# Side-chain replacements in an antibody against the DnaA helix-turn-helix domain

The target is the helix-turn-helix domain of DnaA from Hyphomicrobiales, and the binder is an antibody Fv with a heavy and a light chain.

Target sequence: MNRLNEDELYELSFRVCIAVVKESFNHIPVERIISPNHGEFDAYLARQIVLHLLVHEFGLVRTRIGKLIEVRRTALNASIRTIDNRLDDEDFAAQYRLWASRAKDLYLDKLAEAA

Starting design: VH: DVQLQESGPSLVKPSQTLSLTCSVTGDSVTSGEWSWIRKFPGNRLEYMGFVSYGGNTYYNPSLKSRISITRDTSKNQYYLDLNSVTTEDTATYYCANLGYDYWGQGTLVTVSA VL: DIVLTQSPATLSVTPGNSVSLSCRASQSVLFILHWYQQKSHESPRLLIKYTSESVSGIPSRFSGSGSGTDFTLSINSVETEDFGMYFCQQVITKARTFGGGTKLEIK

This is the structural model for those sequences.
């Protein structure tokens, strides 16, 4: 039985985090969450949530994330701070925990399928 | 049901501007992302660019100085203008909303003297 | 500047046999890759989205796999209506680059 290599685990993490967050941003296509258009603030928010999940819930390294998608290190760091600030709101924090829980569950399901 | 229909000239002379219209029925051009794609003789596809629901545009760098994509929400249409055409711009032009896999039927535009 | 290289350029097959079409990206596109079919005198049609997701109305004999830079479209038991052009497209960048295509033809 083959285990997923590091690159495959990064791609799986992206897939599950985007899929879960997109449930709350259903009108936004995946590619716009990855690469928002200027001034499309709903897509930027969706991206910020995904980036935060990847870093804080999945432990992905920020420099590796920046090599996989078009995001500058400063923009990624600002995204993390923005979500950290939003987590002070109890309603947002509750929703964030649902995204995180669902993403981790989906990740484990997809790993089991790969085994 | 959503339908896209290209319209415009089938023959354009070199150095002129190629102007095409995409008429959309069954959905609004203010929703989603609306693209132009062309197919060259020899079956090569080229993504030309889009106009998004927020009014943002993207143009393929190979065409950036020559291409403009605009929309008219009152007519539910969007447009392609390609300036300074040459015979290398001869292609079948498609309008499309790739997010929902909506395509026009395509229109052949020939550039010749 | 992402280049998608499809191989082979032409694939001859007897109906009933299975085939695999290759698409290689010059850099990672994660899983953000689509497959299109284009038959003569028709517009392109989406077959597989996001590497392996099925599309409503597409026969189950079409499937996709891969990740990163190497992607495959598989057609189990090719039927006569499957002959035509096949294109991959990366969508991770706004350039939305198409591959050069594979022509599937009857042997």
């Amino acid at each position: 039985m083959n285990r997923l290599n590091e690159d495959e685990l990064y791609e799986l993490s992206f897939r599950v985090c985007i899929a879960v967050v997109k449930e709350s941003f259903n009108h936004i296509p995946v590619e716009r969450i990855i690469s928002p258009n200027h001034g499309e603030f709903d897509a930027y928010l969706a991206r910020q949530i995904v980036l935060h999940l990847l870093v804080h819930e999945f432990g992905l390294v920020r420099t590796r994330i920046g090599k996989l998608i078009e995001v500058r290190r400063t923009a990624l760091n600002a995204s993390i701070r923005t979500i950290d600030n939003r987590l002070d709101d109890e309603d947002f924090a509750a929703q964030y925990r649902l995204w995180a829980s669902r993403a981790k569950d989906l990740y484990l399901d997809k790993l089991a399928e790969a085994a | 049901d959503v339908q896209l229909q290209e319209s415009g000239p089938s023959l354009v002379k070199p150095s002129q501007t190629l102007s095409l219209t995409c008429s959309v029925t069954g959905d609004s051009v203010t929703s989603g992302e609306w693209s132009w794609i062309r197919k060259f003789p020899g079956n090569r596809l080229e993504y030309m660019g889009f106009v998004s629901y927020g009014g943002n545009t993207y143009y393929n760098p190979s065409l950036k100085s020559r291409i403009s994509i605009t929309r008219d929400t009152s007519k539910n249409q969007y447009y392609l203008d390609l300036n300074s055409v040459t015979t290398e711009d001869t292609a079948t032009y498609y309008c499309a909303n790739l997010g929902y896999d909506y395509w026009g039927q395509g229109t052949l535009v020939t550039v010749s003297a | 500047d992402i280049v998608l290289t499809q191989s082979p350029a032409t694939l001859s097959v007897t109906p009933g046999n299975s085939v695999s079409l290759s698409c290689r990206a010059s850099q990672s596109v994660l899983f953000i890759l689509h497959w299109y079919q284009q038959k003569s005198h028709e517009s392109p049609r989406l077959l597989i989205k996001y590497t392996s997701e099925s599309v409503s109305g597409i026969p189950s004999r079409f499937s996709g796999s891969g990740s990163g830079t190497d992607f495959t479209l598989s057609i189990n038991s090719v039927e006569t209506e499957d002959f035509g052009m096949y294109f991959c497209q990366q969508v991770i960048t706004k350039a939305r680059t198409f591959g050069g295509g594979t022509k599937l033809e009857i042997k």

Residues are numbered sequentially along each chain, not by an antibody convention. All structures and changes in binding described here are computational predictions, not experimental observations.

The site combines a helical surface with an adjoining loop. On the helices, light Leu30 and Phe31 lie against target Phe14 and its neighbours, light Ile32 meets target Ile34, and light Tyr50 and Arg96 engage target Glu31. Heavy Glu33 forms a salt bridge with target Arg32, while CDR-H2 faces the target loop around Asn37, His38 and Glu40.

Each candidate is made from the best design so far, called the reference, and is compared with it. The starting design is the first reference.

## Heavy Tyr53 to Ser and light Leu30 to Ile

The first candidate combines heavy Tyr53 to Ser with light Leu30 to Ile, and it ranks lower. In the reference, the tyrosine hydrogen-bonds to target Glu40 and Asp42, and the leucine rests against target Glu11, Phe14 and Leu68. Serine has a shorter reach, and isoleucine branches closer to the backbone, so either could disturb the fit. The candidate has no reliable pose to show what happens.

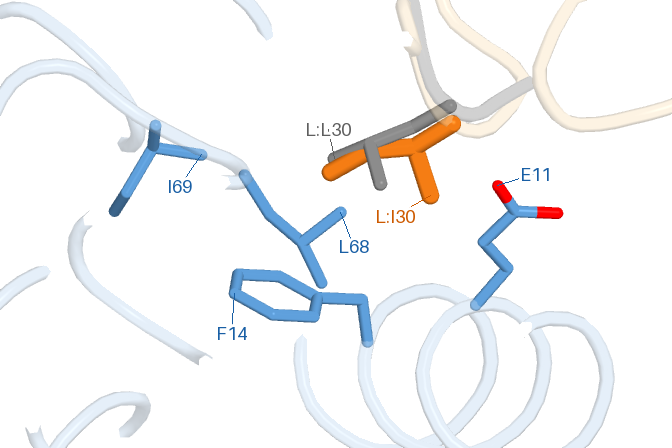
Light Leu30 to Ile, with the old side chain in gray, the new one in orange, and target Glu11, Phe14, Leu68 and Ile69 in blue. Dashes in these pictures mark polar contacts in a single prediction; the discussion ignores those that don't recur across predictions.

## Heavy Tyr53 to Arg

With heavy Tyr53 to Arg alone, predicted affinity decreases sharply. A positive side chain might seem a natural partner for target Glu40 and Asp42, the acids that the tyrosine contacts. Yet no trustworthy complex emerges, so nearby opposite charges are evidently no guarantee of a useful salt bridge.

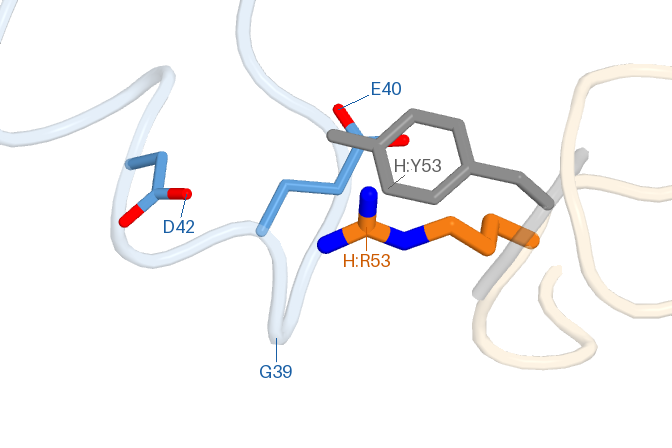
Heavy Tyr53 to Arg beside target Gly39, Glu40 and Asp42.

## Heavy Tyr53 to Lys

Heavy Tyr53 to Lys also ranks far lower. A flexible amine replaces the ring that lay on target Glu40, and again the binding geometry is uncertain. Together, arginine and lysine suggest that long cationic side chains suit this position poorly, although the contacts do not explain why.

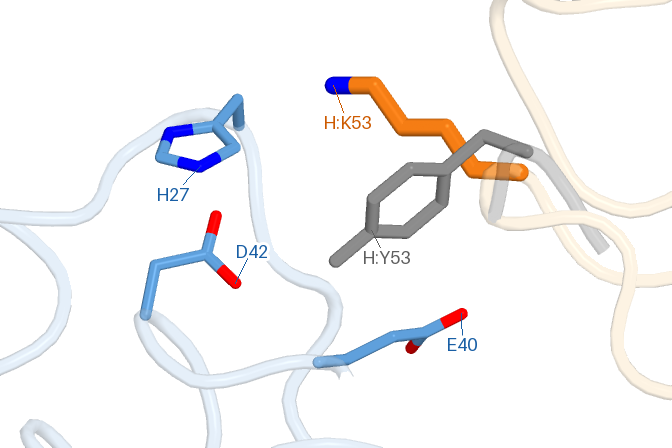
Heavy Tyr53 to Lys, laid onto the earlier design's pose, with target His27, Glu40 and Asp42.

## Heavy Phe50 to Ile

The candidate bearing heavy Phe50 to Ile underperforms in silico by a wide margin. The phenylalanine lies against target Asn37, where a flat ring can offer a broad face to the planar amide. A shorter, branched isoleucine may be unable to provide that support, but the complex is too uncertain to confirm this.

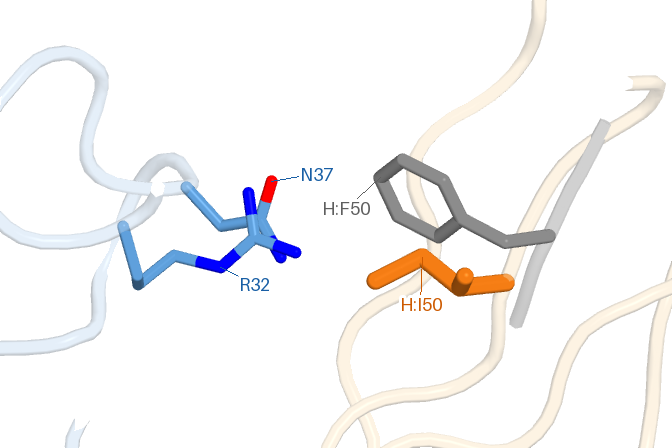
Heavy Phe50 to Ile near target Arg32 and Asn37.

## Heavy Asn56 to Tyr

Changing heavy Asn56 to Tyr greatly increases predicted affinity. The asparagine touches target Asn37 and hydrogen-bonds to target Glu40 and the backbone of target His38. Tyrosine gives up those bonds and settles against both Asn37 and His38.

The effect extends to the other chain, where light Lys94 gains contact with target Asn37 and hydrogen bonds to target Ser35 and the backbone of target Pro36. The larger ring plausibly helps seat this loop between the heavy and light chains. This candidate becomes the reference.

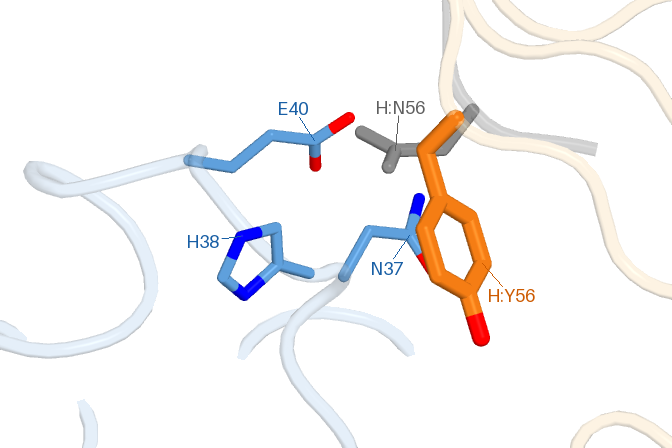
Heavy Asn56 to Tyr with target Asn37, His38 and Glu40.

## Light Tyr50 to Val and light Lys94 to Arg

Light Tyr50 to Val together with light Lys94 to Arg ranks far lower. In the reference, the tyrosine covers target Val30 and hydrogen-bonds to target Glu31, a bond that a valine side chain cannot make. Arginine keeps the lysine's charge but brings a broader tip to target Ser35, Pro36 and Asn37. No dependable pose is found, and either replacement could be responsible.

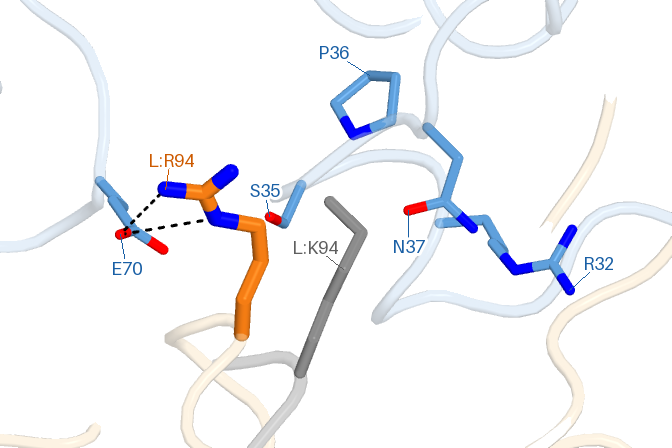
Light Lys94 to Arg among target Arg32, Ser35, Pro36, Asn37 and Glu70.

## Heavy Tyr53 to Leu and light Ser52 to Asp

A candidate with heavy Tyr53 to Leu and light Ser52 to Asp outperforms the reference in silico. By this stage the tyrosine only rests against target Glu40. Leucine scarcely reaches that residue, and heavy Ser52 loses its hydrogen bond to it.

On the light chain, aspartate turns a position with no lasting contact into a salt-bridge partner for target Arg15. Light Glu53 also pairs with that arginine, the backbone of light Tyr50 hydrogen-bonds to it, and light Ile32 gains contact with target Val30. This network is a likely source of the gain, though the replacements are not tested separately. Both enter the reference.

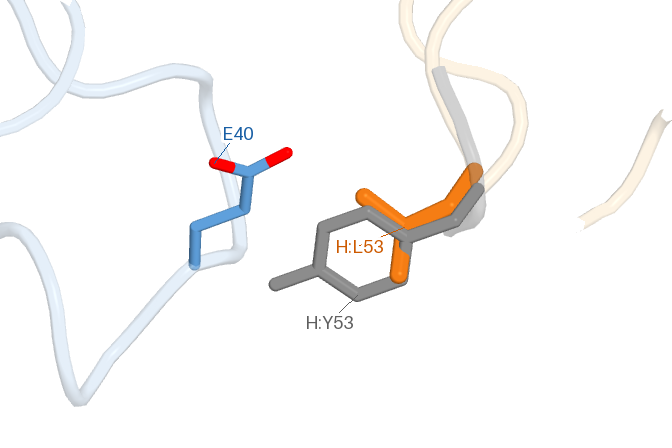
Heavy Tyr53 to Leu next to target Glu40.

## Heavy Leu53 to Ala

Heavy Leu53 to Ala leaves predicted affinity about the same. The leucine's marginal contact with target Glu40 disappears at no evident cost. In this background the position seems to need little bulk, despite its earlier intolerance of arginine and lysine. The reference keeps leucine.

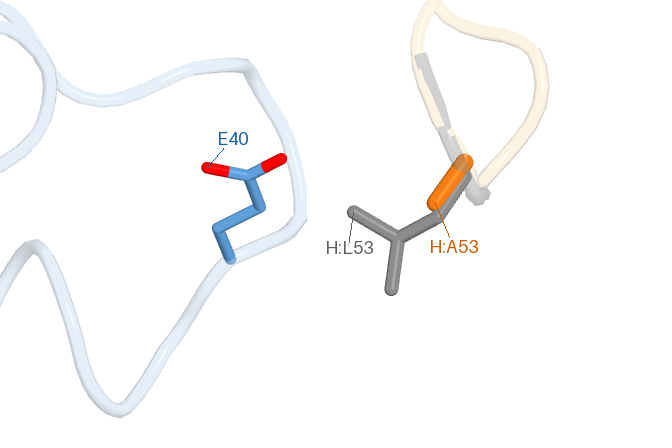
Heavy Leu53 to Ala with target Glu40.

## Light Ser28 to Met

Light Ser28 to Met ranks about level with the reference. Serine hydrogen-bonds to target Glu11, whereas methionine lies against target Asp7 and Leu68. Meanwhile light Leu30 loses contact with that same leucine, and light Ser67 loses its hydrogen bond to target Glu11. Gains and losses appear to cancel, and the replacement is not kept.

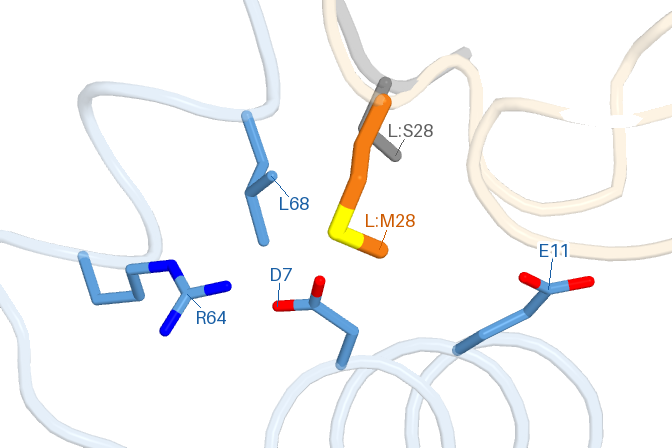
Light Ser28 to Met near target Asp7, Glu11, Arg64 and Leu68.

## Heavy Glu33 to Met and light Glu53 to Asn

Predicted affinity decreases steeply when heavy Glu33 to Met accompanies light Glu53 to Asn. In the reference, the heavy glutamate pairs with target Arg32 and hydrogen-bonds to target Asn37, while the light glutamate pairs with target Arg15. Neither neutral replacement can form a salt bridge, and the candidate cannot be placed reliably. Lost charge pairing is a reasonable explanation, but this result cannot divide the cost between the two positions.

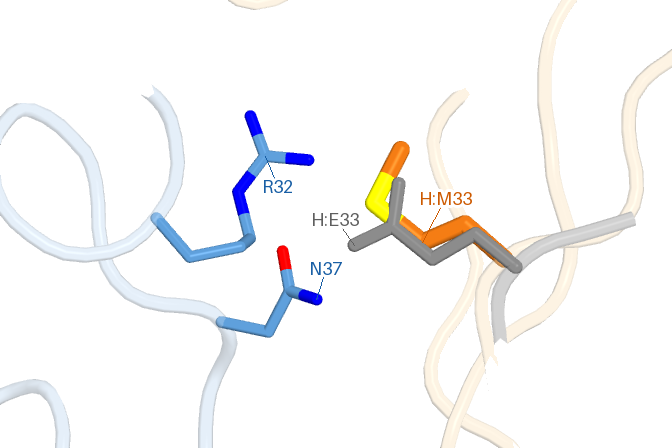
Heavy Glu33 to Met, laid onto the earlier design's pose, with target Arg32 and Asn37.

## Light Ile32 to Leu and light Thr93 to Arg

Light Ile32 to Leu combined with light Thr93 to Arg ranks higher. Leucine covers target Val30 and Ile34, as isoleucine does. Threonine simply touches target Glu70, while arginine keeps that contact, adds a salt bridge and hydrogen-bonds to the backbone of target Leu68.

Elsewhere, heavy Glu33 no longer sits close to the like charge of target Glu40, and light Ser28 loses its hydrogen bond to target Glu11. Arginine's reach and charge offer the most visible explanation, although a better fit by leucine may contribute. Both replacements are carried forward.

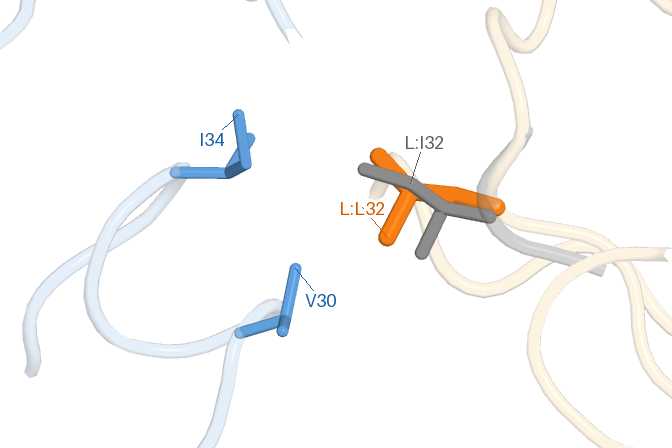
Light Ile32 to Leu against target Val30 and Ile34.

## Heavy Tyr56 to Trp

With heavy Tyr56 to Trp, predicted affinity is essentially unchanged. Tyrosine touches target Asn37 and His38, whereas tryptophan keeps only His38, and light Lys94 gains a hydrogen bond to target Ser35. Either aromatic ring seems adequate for this loop, with no benefit from extra size. Tyrosine stays.

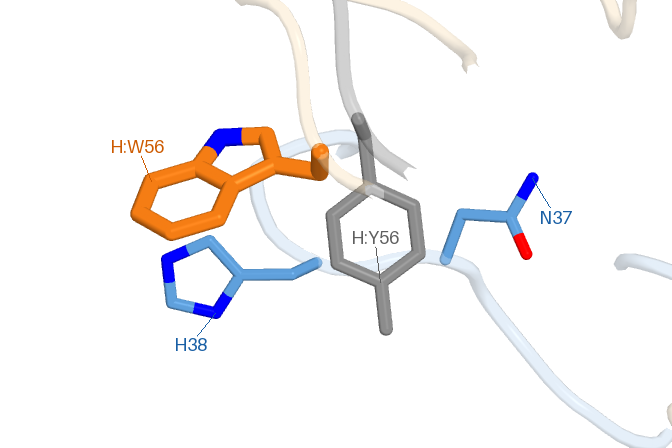
Heavy Tyr56 to Trp beside target Asn37 and His38.

## Light Asp52 to Ser and light Arg93 to Thr

Returning light Asp52 to Ser and light Arg93 to Thr gives a candidate that underperforms in silico. Target Arg15 loses its bonds to light Asp52, Glu53 and the Tyr50 backbone. Threonine still touches target Glu70, but the salt bridge and the bond to the backbone of target Leu68 are gone.

Heavy Leu53 and light Leu32 are still present, so the two charged residues matter as a pair beyond anything those leucines supply. Their individual shares remain unresolved, and the reference retains both.

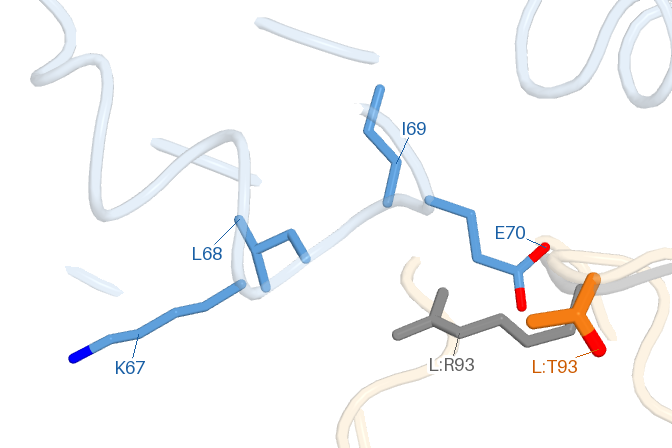
Light Arg93 to Thr with target Lys67, Leu68, Ile69 and Glu70.

## Heavy Phe50 to Leu and light Phe31 to Asp

The pairing of heavy Phe50 to Leu with light Phe31 to Asp ranks far lower. Where the heavy phenylalanine lies against target Asn37, leucine only grazes it and target Arg32. The light phenylalanine nests among target Glu11, Phe14, Arg15, Ile18 and Val30, while aspartate retains just a faint contact with Arg15.

Light Tyr50, Asp52 and Glu53 also lose their bonds to that arginine. A small acid probably suits this partly hydrophobic patch poorly, even with a positive charge close by. The earlier isoleucine result at heavy position 50 suggests that losing either ring could be costly.

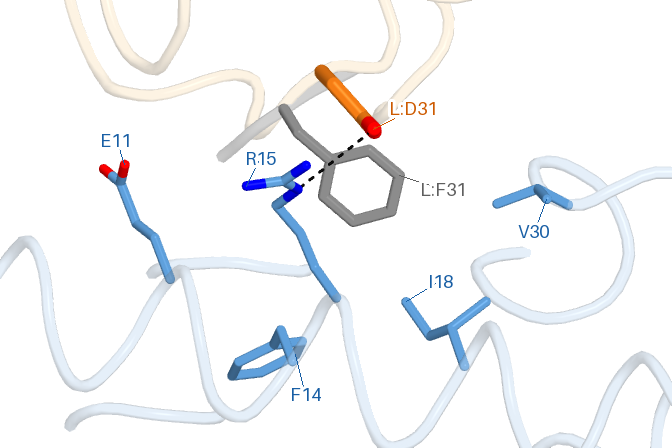
Light Phe31 to Asp among target Glu11, Phe14, Arg15, Ile18 and Val30.

## Light Glu53 to Gln

Light Glu53 to Gln performs much like the reference in silico. Glutamine gives up the salt bridge to target Arg15 and finds no lasting contact, but light Asp52 remains and may be sufficient. This hints that heavy Glu33 was the more important loss when both glutamates were replaced, although that candidate had asparagine here. The reference keeps glutamate.

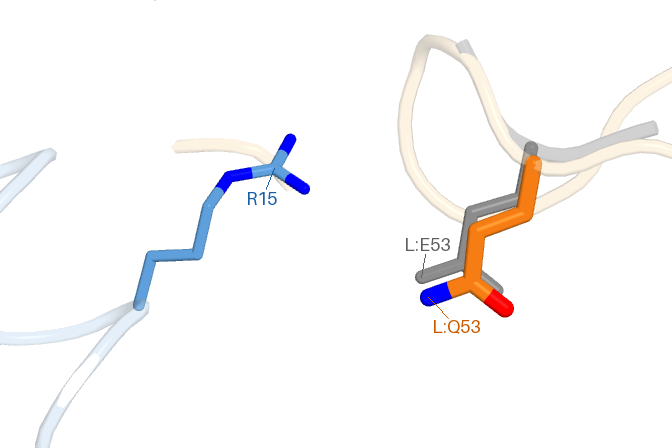
Light Glu53 to Gln near target Arg15.

## Light Asp52 to Tyr

Light Asp52 to Tyr makes no clear difference to predicted affinity. In place of a salt bridge, tyrosine lies against target Arg15 and hydrogen-bonds to it, while light Glu53 still supplies a negative charge. The position apparently allows more than one way of holding the arginine. Aspartate is retained.

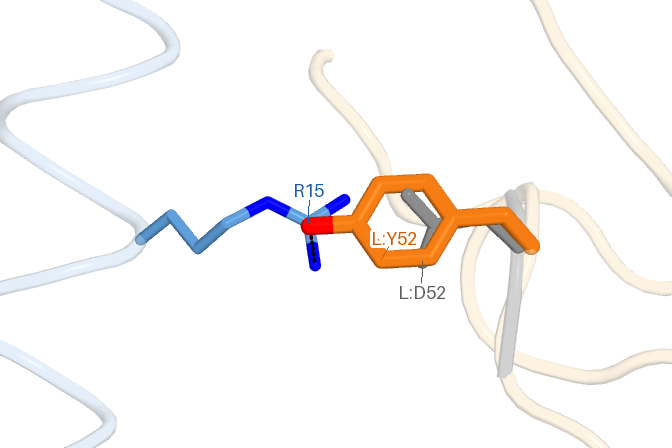
Light Asp52 to Tyr alongside target Arg15.

## Heavy Thr57 to Pro

The candidate with heavy Thr57 to Pro ranks about the same as the reference. Neither residue makes sustained contact with the target, but the surroundings adjust. Heavy Ser52 takes over from heavy Tyr56 in touching target Asn37, light Lys94 gains a hydrogen bond to target Ser35, and heavy Glu33 comes near the like charge of target Glu40. These shifts seem to balance, and proline is not adopted.

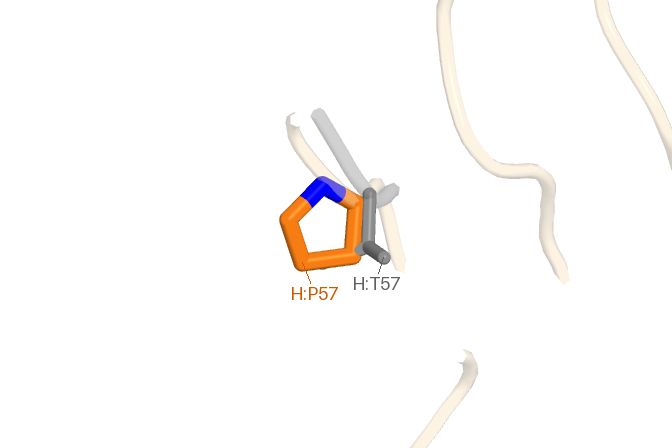
Heavy Thr57 to Pro, with no target residue close enough to be drawn.

## Heavy Ser52 to Tyr and light Tyr50 to Asn

Heavy Ser52 to Tyr with light Tyr50 to Asn greatly decreases predicted affinity. The serine hardly reaches target Asn37 and Glu40, whereas the new tyrosine lies against both and against target Arg32, with hydrogen bonds to Arg32 and Glu40.

On the light chain, asparagine preserves the backbone bond to target Arg15 but loses the contacts with target Val30 and Glu31. Light Arg96 also loses its salt bridge to Glu31. These losses may outweigh the new contacts, although the heavy tyrosine could carry a cost of its own. Neither replacement is kept.

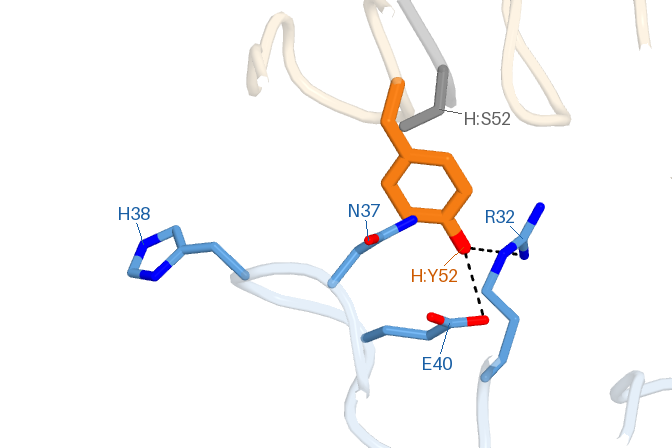
Heavy Ser52 to Tyr with target Arg32, Asn37, His38 and Glu40.

## The final design

The best design is the reference established by light Ile32 to Leu and Thr93 to Arg. It also carries heavy Tyr53 to Leu, heavy Asn56 to Tyr and light Ser52 to Asp. It ranks far higher than the starting design, and its interface is predicted with confidence.

Final design: VH: DVQLQESGPSLVKPSQTLSLTCSVTGDSVTSGEWSWIRKFPGNRLEYMGFVSLGGYTYYNPSLKSRISITRDTSKNQYYLDLNSVTTEDTATYYCANLGYDYWGQGTLVTVSA VL: DIVLTQSPATLSVTPGNSVSLSCRASQSVLFLLHWYQQKSHESPRLLIKYTDESVSGIPSRFSGSGSGTDFTLSINSVETEDFGMYFCQQVIRKARTFGGGTKLEIK

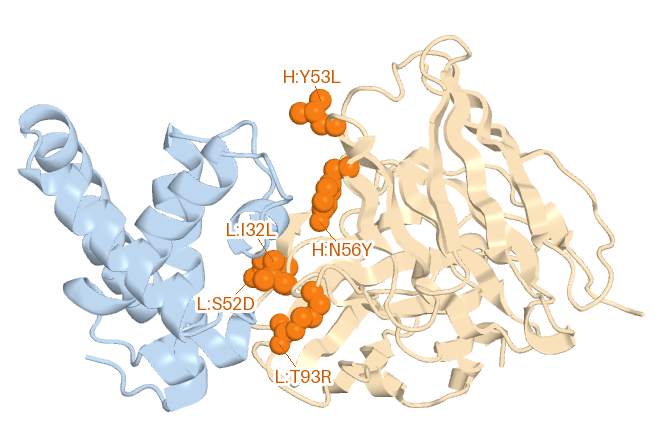
The whole final complex, with the target in pale blue, the binder in pale orange and the side chains that differ from the start as orange spheres.

## What this target wants from a binder

The predictions favor aromatic and hydrophobic surfaces on both parts of the site. At the target loop, they favor phenylalanine at heavy 50 and tyrosine or tryptophan at heavy 56, where introducing a ring gives the clearest gain from a single replacement. On the helices, light Phe31 covers the patch around target Phe14 and Ile18, flanked by leucines at light 30 and 32, while light Tyr50 spans target Val30 and Glu31.

Around these surfaces, the favored designs match the target's charges. Heavy Glu33 meets target Arg32, light Arg96 meets target Glu31, and light Arg93 meets target Glu70, while light Lys94 bonds to the target loop's backbone. Target Arg15 is held by acids at light 52 and 53, with either tyrosine at 52 or glutamine at 53 tolerated when the other acid remains.

The predictions argue against arginine or lysine at heavy 53, where leucine or alanine serves, and against isoleucine at heavy 50. Paired replacements also warn, less conclusively, against removing the rings of light Phe31 and Tyr50 or the charge of heavy Glu33. New contacts bring no predicted benefit in these candidates when those central interactions are given up.